A binder for this site on a bacterial DUF695 domain-containing protein faces a mixed chemical problem: the surface combines strand backbone, hydrophobic side chains and charged groups, and any polar group it covers gives up hydrogen bonds to water. All structures and outcomes here are computed predictions, untested by experiment.

The target sequence is: MNLKKEQKNNVKKKGVIGRYYQNGQPVIVSFENGLPHTRIRNKYAFLTVISWQYNGATNNGMPNEFENKKMVKFEQAIDSFFEPSENIHWAYNRTGNNLKEFIFYISSQSQFMESFNSILATHERYPIKIKFYEDPNWTELAKLIEDFKN

The starting minibinder, 71 residues long, is: MRNFTIIFKSDDGDIIKISPVLKDGNEEKILKVLKKVSGLDDEQIKSLEKEFKENKYFIIEFLTQLKRLLR

Folding the sequences together gives this model.
């Protein structure tokens, strides 16, 4: 059942929390439900995927409280530095099946890594991997938005 | 105030959309609002309550993401 209020107010970007299932386990996504202007997309042309693998075997694929606290500490550090910055745009988080992904669009890989390493220099090591892809049309975020339109 | 939408997608492909209207000072009551949102039938509400009740770590992660969106 669709609530009609949402479609009537299509002018502003919204955050979305979605839940779907993969391999019989829940997956939570949170994302920006809109693409910025093409000028912004072309400027922030690198998809940046930070992957955090954890053991969720006894938690239906979700992080336990200990892991969640570390993930929150990690994300707060990243957000507090990057939210006032115009060099990075958060796109979405995906959590489930023993994996949490933090996804951004950035303008420069080297500037991102310099800032990232500086921010986390005093932190413990987190079990993360970082990968960069060219995505000047923001197709990964667009696909996610489309998946939740129905 | 940031608007947000909650979308649950079932194994059958059914989609439940909830667009809470938040008034000043009520963001911490989002879960209570979800339980009272009009437009869900009794079975949909029961299914949502079951998932929150049976999966402690799902609700922790869900609330983590919600708090971030409301920032």
């Amino acid at each position: 059942m669709n609530l009609k209020k949402e479609q009537k107010n299509n002018v502003k970007k919204k955050g979305v929390i979605g839940r779907y299932y993969q391999n019989g386990q829940p997956v939570i996504v949170s994302f920006e439900n809109g693409l910025p202007h093409t000028r912004i997309r072309n400027k922030y042309a690198f998809l940046t995927v930070i992957s955090w693998q954890y053991n969720g075997a006894t938690n239906n694929g979700m992080p336990n409280e200990f892991e969640n606290k570390k993930m929150v500490k990690f994300e707060q550090a990243i957000d507090s530095f990057f939210e006032p910055s115009e060099n990075i745009h958060w796109a979405y988080n995906r959590t489930g099946n023993n994996l949490k992904e933090f996804i951004f669009y950035i303008s420069s890989q080297s500037q991102f890594m310099e800032s990232f390493n500086s921010i986390l220099a005093t932190h413990e090591r987190y079990p993360i991997k970082i990968k960069f892809y060219e995505d000047p049309n923001w197709t990964e975020l667009a696909k996610l938005i489309e998946d939740f339109k129905n | 105030m940031r608007n947000f939408t909650i979308i649950f997608k079932s194994d059958d492909g059914d989609i439940i959309k909830i667009s809470p209207v938040l008034k000043d000072g009520n963001e911490e009551k989002i879960l209570k609002v979800l339980k009272k949102v009009s437009g869900l039938d009794d079975e949909q509400i029961k299914s949502l309550e079951k998932e929150f009740k049976e999966n402690k770590y799902f609700i922790i992660e869900f609330l983590t993401q919600l708090k971030r969106l409301l920032r």

Each round edits the incumbent, the best design so far. Residues belong to the binder unless marked as the target's.

What does I6Y do in the first strand? It makes no appreciable difference in silico. Isoleucine only grazes target I17, whereas tyrosine rests against it and pairs with its backbone. K9 meanwhile loses a hydrogen bond to target D147, and the starting design stays.

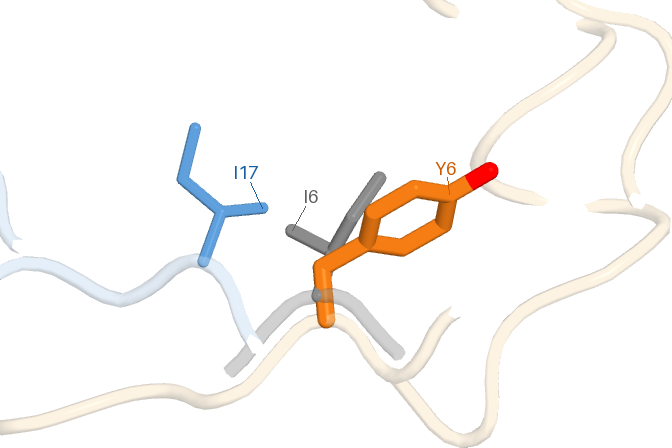
I6Y beside target I17, with the old side chain gray, the new one orange and the target's residues blue. These views use one predicted model apiece and draw its polar contacts as dashes; the description keeps to bonds found in a majority of the models.

How does the neighboring edit I7S fare? Predicted binding holds level, and the edit is not kept. Serine gives up packing against target V16 but still touches target F148. The hydrogen bonds to target I17 and R19, made by the backbone, survive the smaller side chain.

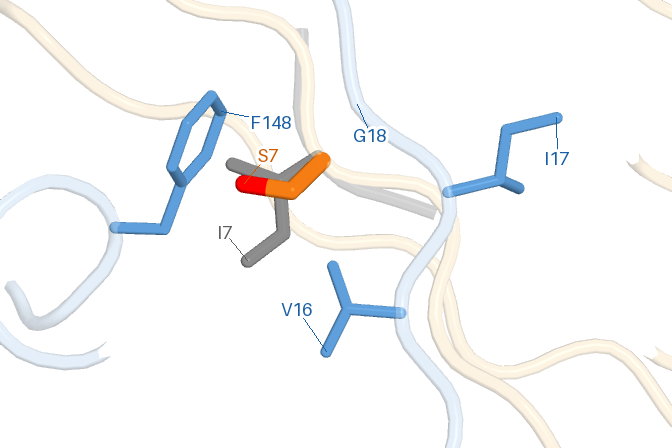
I7S with target V16, I17, G18 and F148.

What follows from N3H+F58Y+E61Y, spanning the first strand and third helix? The predicted effect is strongly negative, with no reliable placement of the binder. In the incumbent, F58 and E61 both lie against target I28 and M62, and E61 forms a salt bridge with target K100. Crowding and the lost charge are plausible causes, but no edit is isolated.

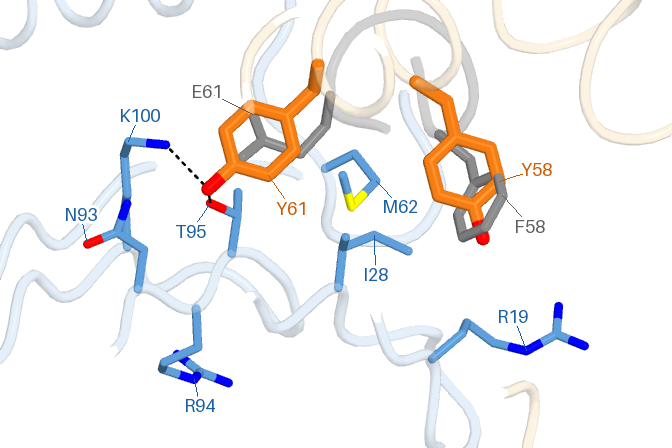
F58Y+E61Y with target R19, I28, M62, T95 and K100.

What happens when F4V+Y57G removes two aromatic rings? The variant outperforms the start in silico and becomes the incumbent. In the first strand, V4 meets target I17, where F4 only brushed target G15. In the third helix, glycine surrenders the tyrosine's packing against target N59, N64 and E65. N3 also gains backbone pairing with target K13, but either edit could account for the improvement.

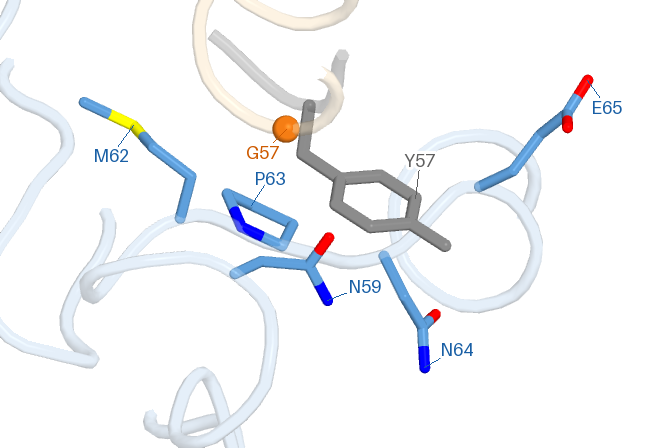
Y57G with target N59, M62, P63, N64 and E65.

Does Q65E, in the third helix, change the picture? Its predicted effect is neutral, so Q65 stays. Glutamate keeps the hydrogen bonds to target S30 and N93 and adds a salt bridge to target K100. It also sits near the acidic target E75, so attraction and repulsion may cancel.

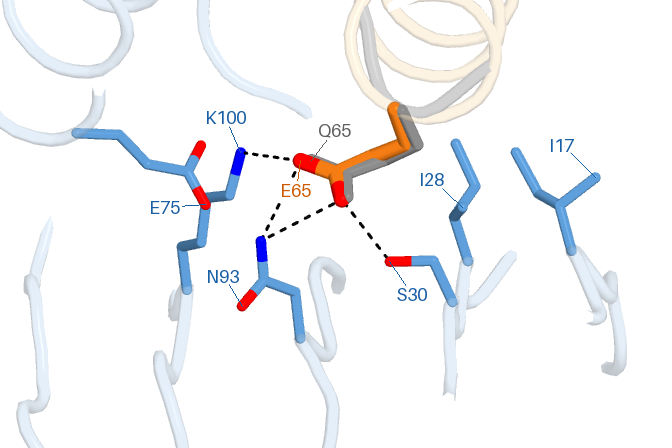
Q65E with target S30, E75, N93 and K100.

And L66E, one position along? It is predicted to diminish binding sharply, leaving no trustworthy pose. L66 rests on target I17, and a carboxylate would probably pay heavily to shed water beside that hydrocarbon.

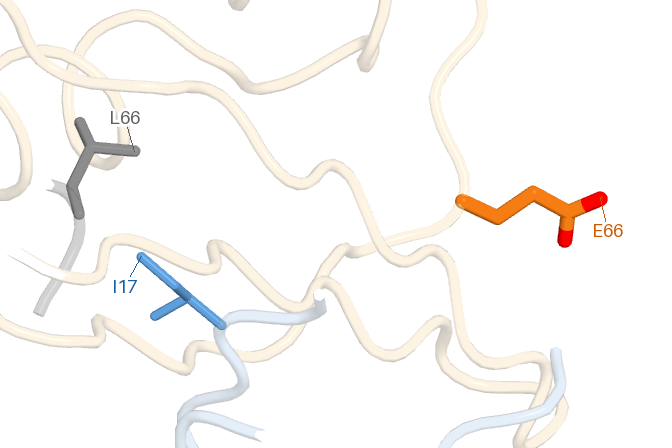
L66E near target I17, overlaid on the earlier pose.

How does K9Y+E51A, in the first strand and second helix, compare? It is a poorer predicted binder. Y9 preserves the lysine's contacts and adds packing against target Y20. Alanine, however, loses the salt bridge to target R19 and the hydrogen bond to target Y21, a likely but unproven source of the decline.

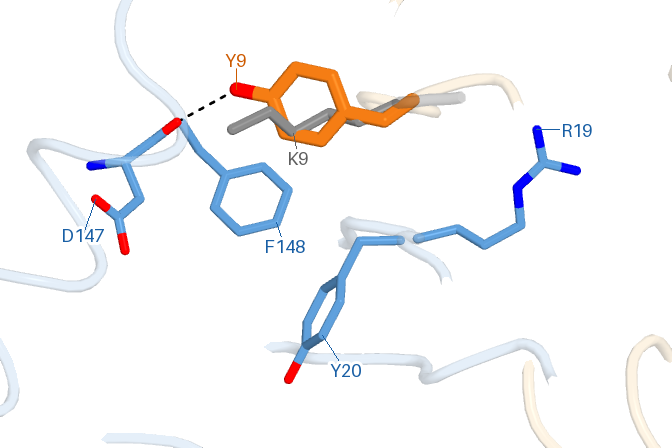
K9Y with target R19, Y20, D147 and F148.

What comes of F8I+D11H+F58V, spread over strand, loop and helix? This round underperforms in silico. I8 and H11 still touch target R19 and Y21 respectively. V58 retains target P26, I28 and M62 but no longer reaches target R19. The ring's reach may matter, though the edits cannot be separated.

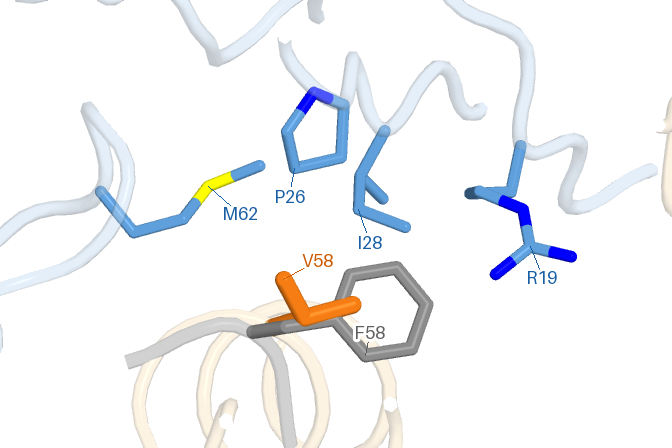
F58V with target R19, P26, I28 and M62.

What if K9L+R71Y replaces two positive charges? The predicted effect is negative. Leucine keeps the strand paired with target R19 but loses the hydrogen bond to the backbone of target D147. At the binder's tail, tyrosine finds no lasting partner where arginine formed salt bridges with target D79 and E83. Both losses may contribute.

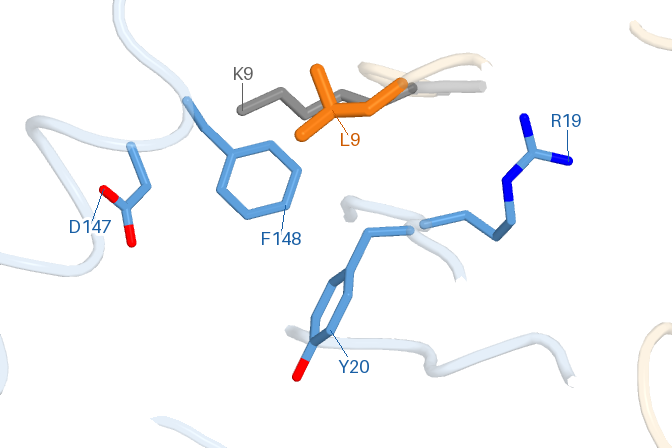
K9L with target R19, Y20, D147 and F148.

Where does N55T+I60L, before and within the third helix, lead? It underperforms the incumbent in silico. L60 contacts target E65 and N68 just as isoleucine does. T55 settles against target P26, which asparagine only skimmed, while F58 loses that contact, perhaps an unfavorable exchange.

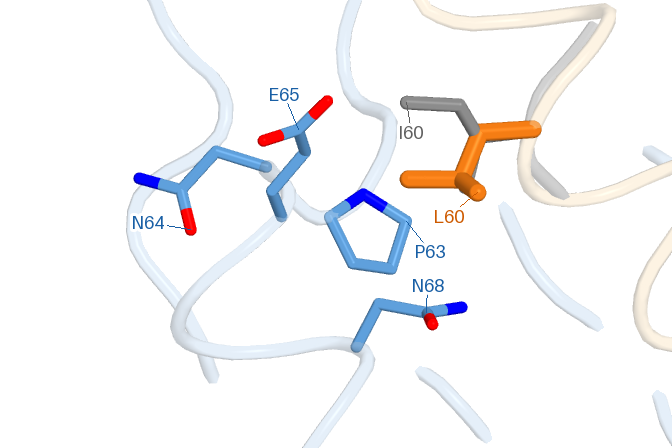
I60L with target P63, N64, E65 and N68.

What does reversing a charge with K9E do? It is predicted to diminish binding. Position 9 loses its hold on target R19, D147 and F148, and N3 no longer pairs with target K13. Repulsion from the acidic target D147 may unsettle the strand.

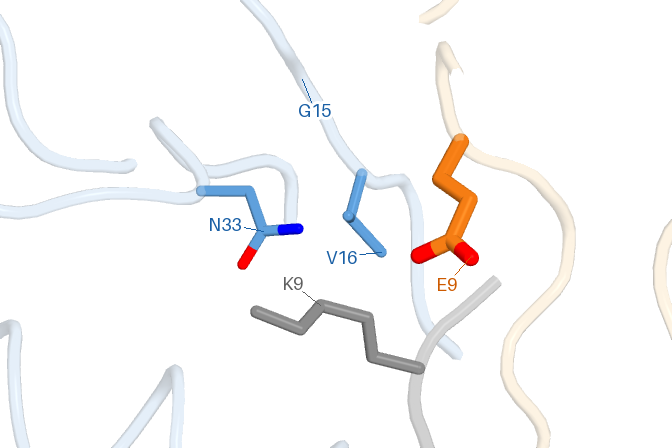
K9E with target G15, V16 and N33, the old binder overlaid on the new pose.

How about R2Y+E51Q+F62D, in the first strand and two helices? The result is a far poorer predicted binder, with no dependable pose. The edits remove the charges that pair R2 with target E32 and E51 with target R19, and put an acid where F62 covers target I17. That last change echoes L66E, although any of them could be responsible.

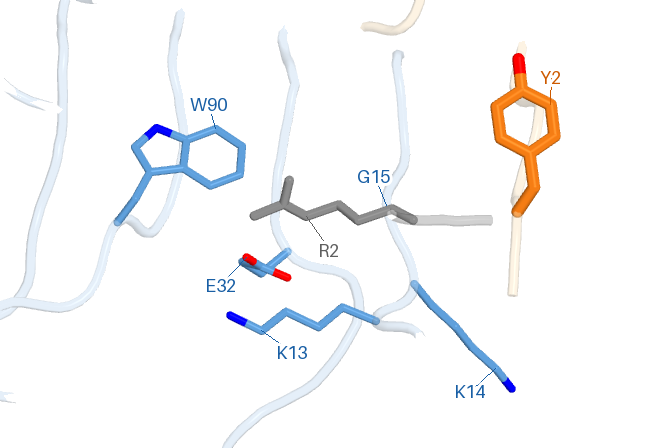
R2Y with target K13, K14, E32 and W90, overlaid on the earlier pose.

What is the effect of T5N in the first strand? It is predicted to boost binding and is carried forward. Asparagine makes the same backbone hydrogen bonds to target G15 and I17 as threonine. L69 regains target G15 while N3 loses its backbone pairing, so the contacts offer no clear explanation.

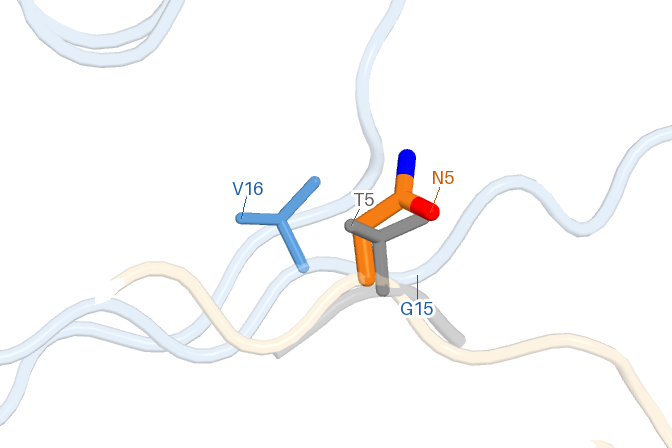
T5N with target G15 and V16.

What happens when N5T+G25A+I60L restores that threonine alongside two other edits? The predicted effect is positive, giving a new incumbent. T5 keeps its backbone bonds and now leans on target V16, and F62 gains target I28. A25 sits in a loop without steady target contact, and L60 keeps the isoleucine's partners. Since I60L also appears in a losing round and T5N helps alone, context may matter.

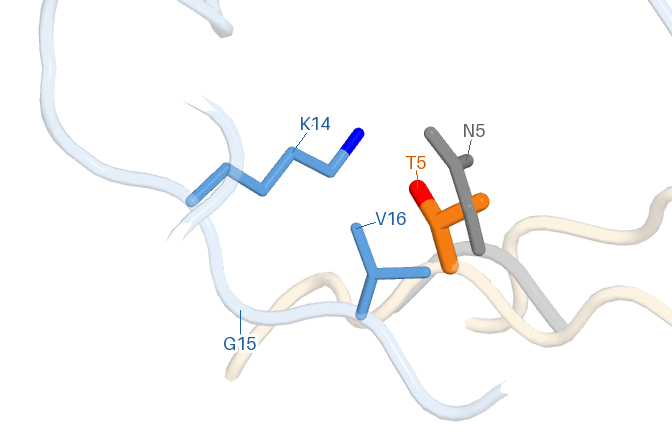
N5T with target K14, G15 and V16.

Does shortening a strand side chain with I7V matter? The variant ties in silico, and I7 remains. Like serine earlier, valine loses target V16 while retaining target F148 and the backbone pairing, suggesting that side-chain size is secondary here.

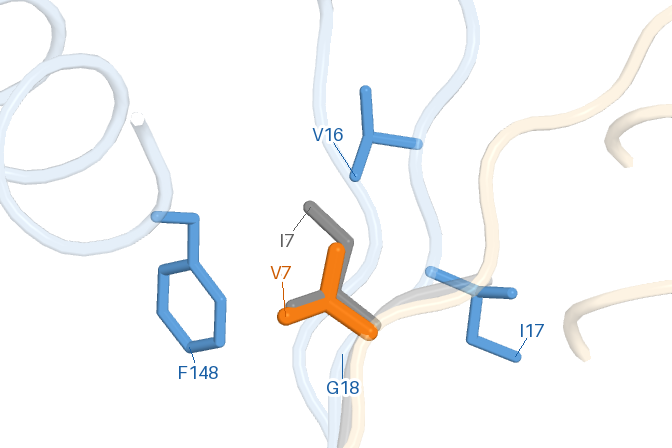
I7V with target V16, I17, G18 and F148.

How does Q65E+R68N+R71D, near the C terminus, perform? It underperforms by a wide margin in silico. N68 offers a hydrogen bond to target E75, where arginine formed salt bridges with target E75 and D79 and lay against target W90. D71 loses the bridges to target D79 and E83. Because Q65E alone is neutral in an earlier incumbent, the arginine replacements facing this acidic patch are the likelier cause.

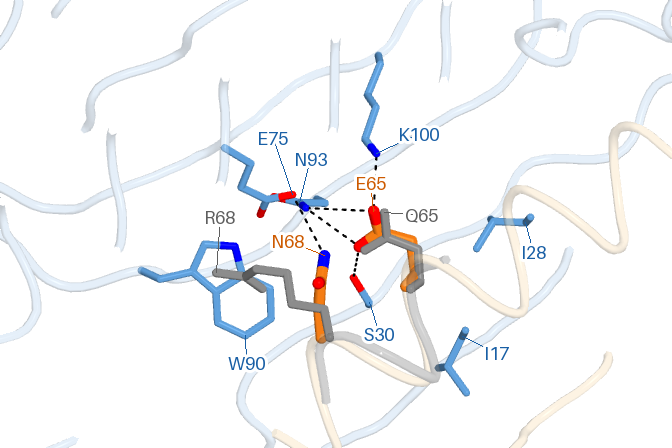
Q65E+R68N with target S30, E75, W90, N93 and K100.

What about I7V+D11Q, which pairs the valine with a loop edit? Predicted binding is essentially unchanged, and the incumbent stands. V7 again loses target V16, while glutamine touches target Y21 as aspartate does, so the charge at position 11 seems dispensable.

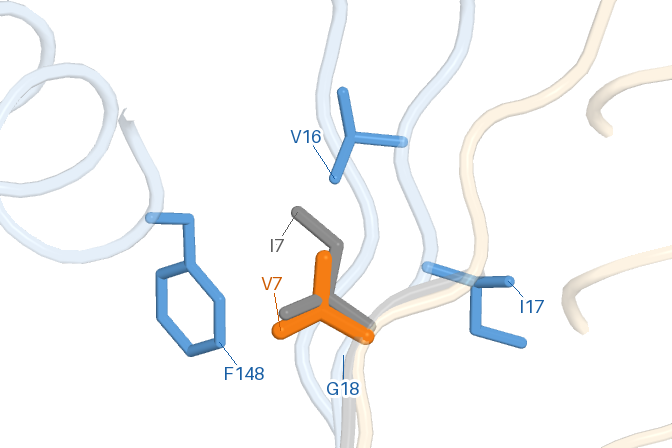
I7V with target V16, I17, G18 and F148.

What does V4I+G57Y+L66I bring to the first strand and third helix? It draws level in silico and is not adopted. I4, like valine in this incumbent, makes only glancing contact, and I66 preserves hydrophobic packing against target I17. Y57 regains target N59 and N64, but T5 and I7 lose target V16, possibly offsetting that.

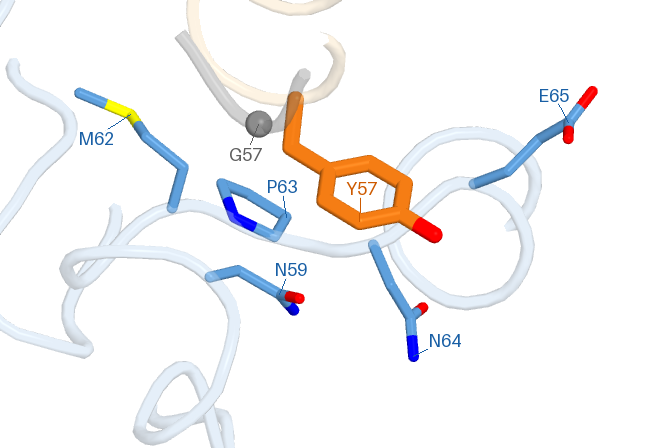
G57Y with target N59, M62, P63, N64 and E65.

How does S10G, in the first strand, turn out? It is predicted to diminish binding greatly. Serine hardly reaches target R19 and Y21, and glycine still grazes the former, so direct contact explains little. Glycine's flexibility may loosen the strand, consistent with T5, E51 and F62 losing their packing against target V16, R19 and I28 respectively.

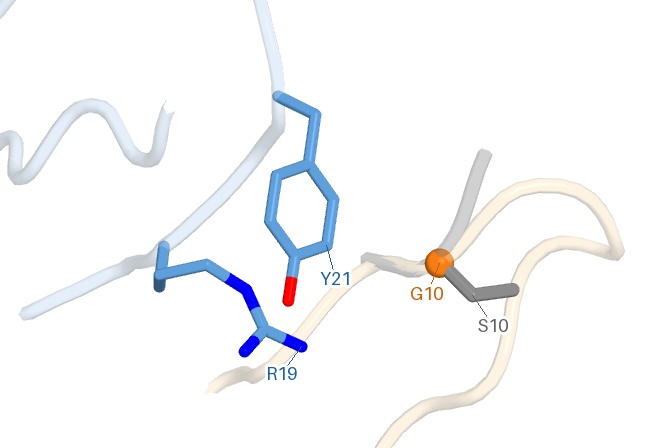
S10G with target R19 and Y21.

The best design, a far better predicted binder than the start and one with a confidently modelled interface, carries F4V+G25A+Y57G+I60L: MRNVTIIFKSDDGDIIKISPVLKDANEEKILKVLKKVSGLDDEQIKSLEKEFKENKGFILEFLTQLKRLLR

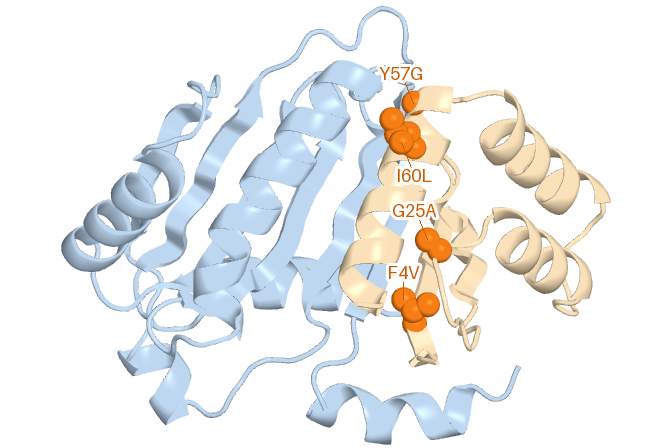
The final complex, with the target pale blue, the binder pale orange and side chains that differ from the start as orange spheres.

The predictions favor a binder whose first strand pairs, through the backbone of positions 5, 7 and 9, with target G15, I17 and R19. Position 7 tolerates smaller side chains, while lysine is preferred at 9 and serine over glycine at 10. Nearby, E51 supplies an acid for target R19.

Along the third helix, they favor hydrophobic F58, F62, L66 and L69 over the patch around target I17 and I28. Polar partners surround it: E61 for target K100, a hydrogen-bonding side chain at 65 for target S30 and N93, and arginines at 68 and 71 for target E75, D79 and E83. Position 57 needs no large side chain. The changes to avoid are acids at 9 and 66 and glycine at 10, and, on the less direct evidence of combined edits, an acid at 62, tyrosines together at 58 and 61, and loss of the C-terminal arginines.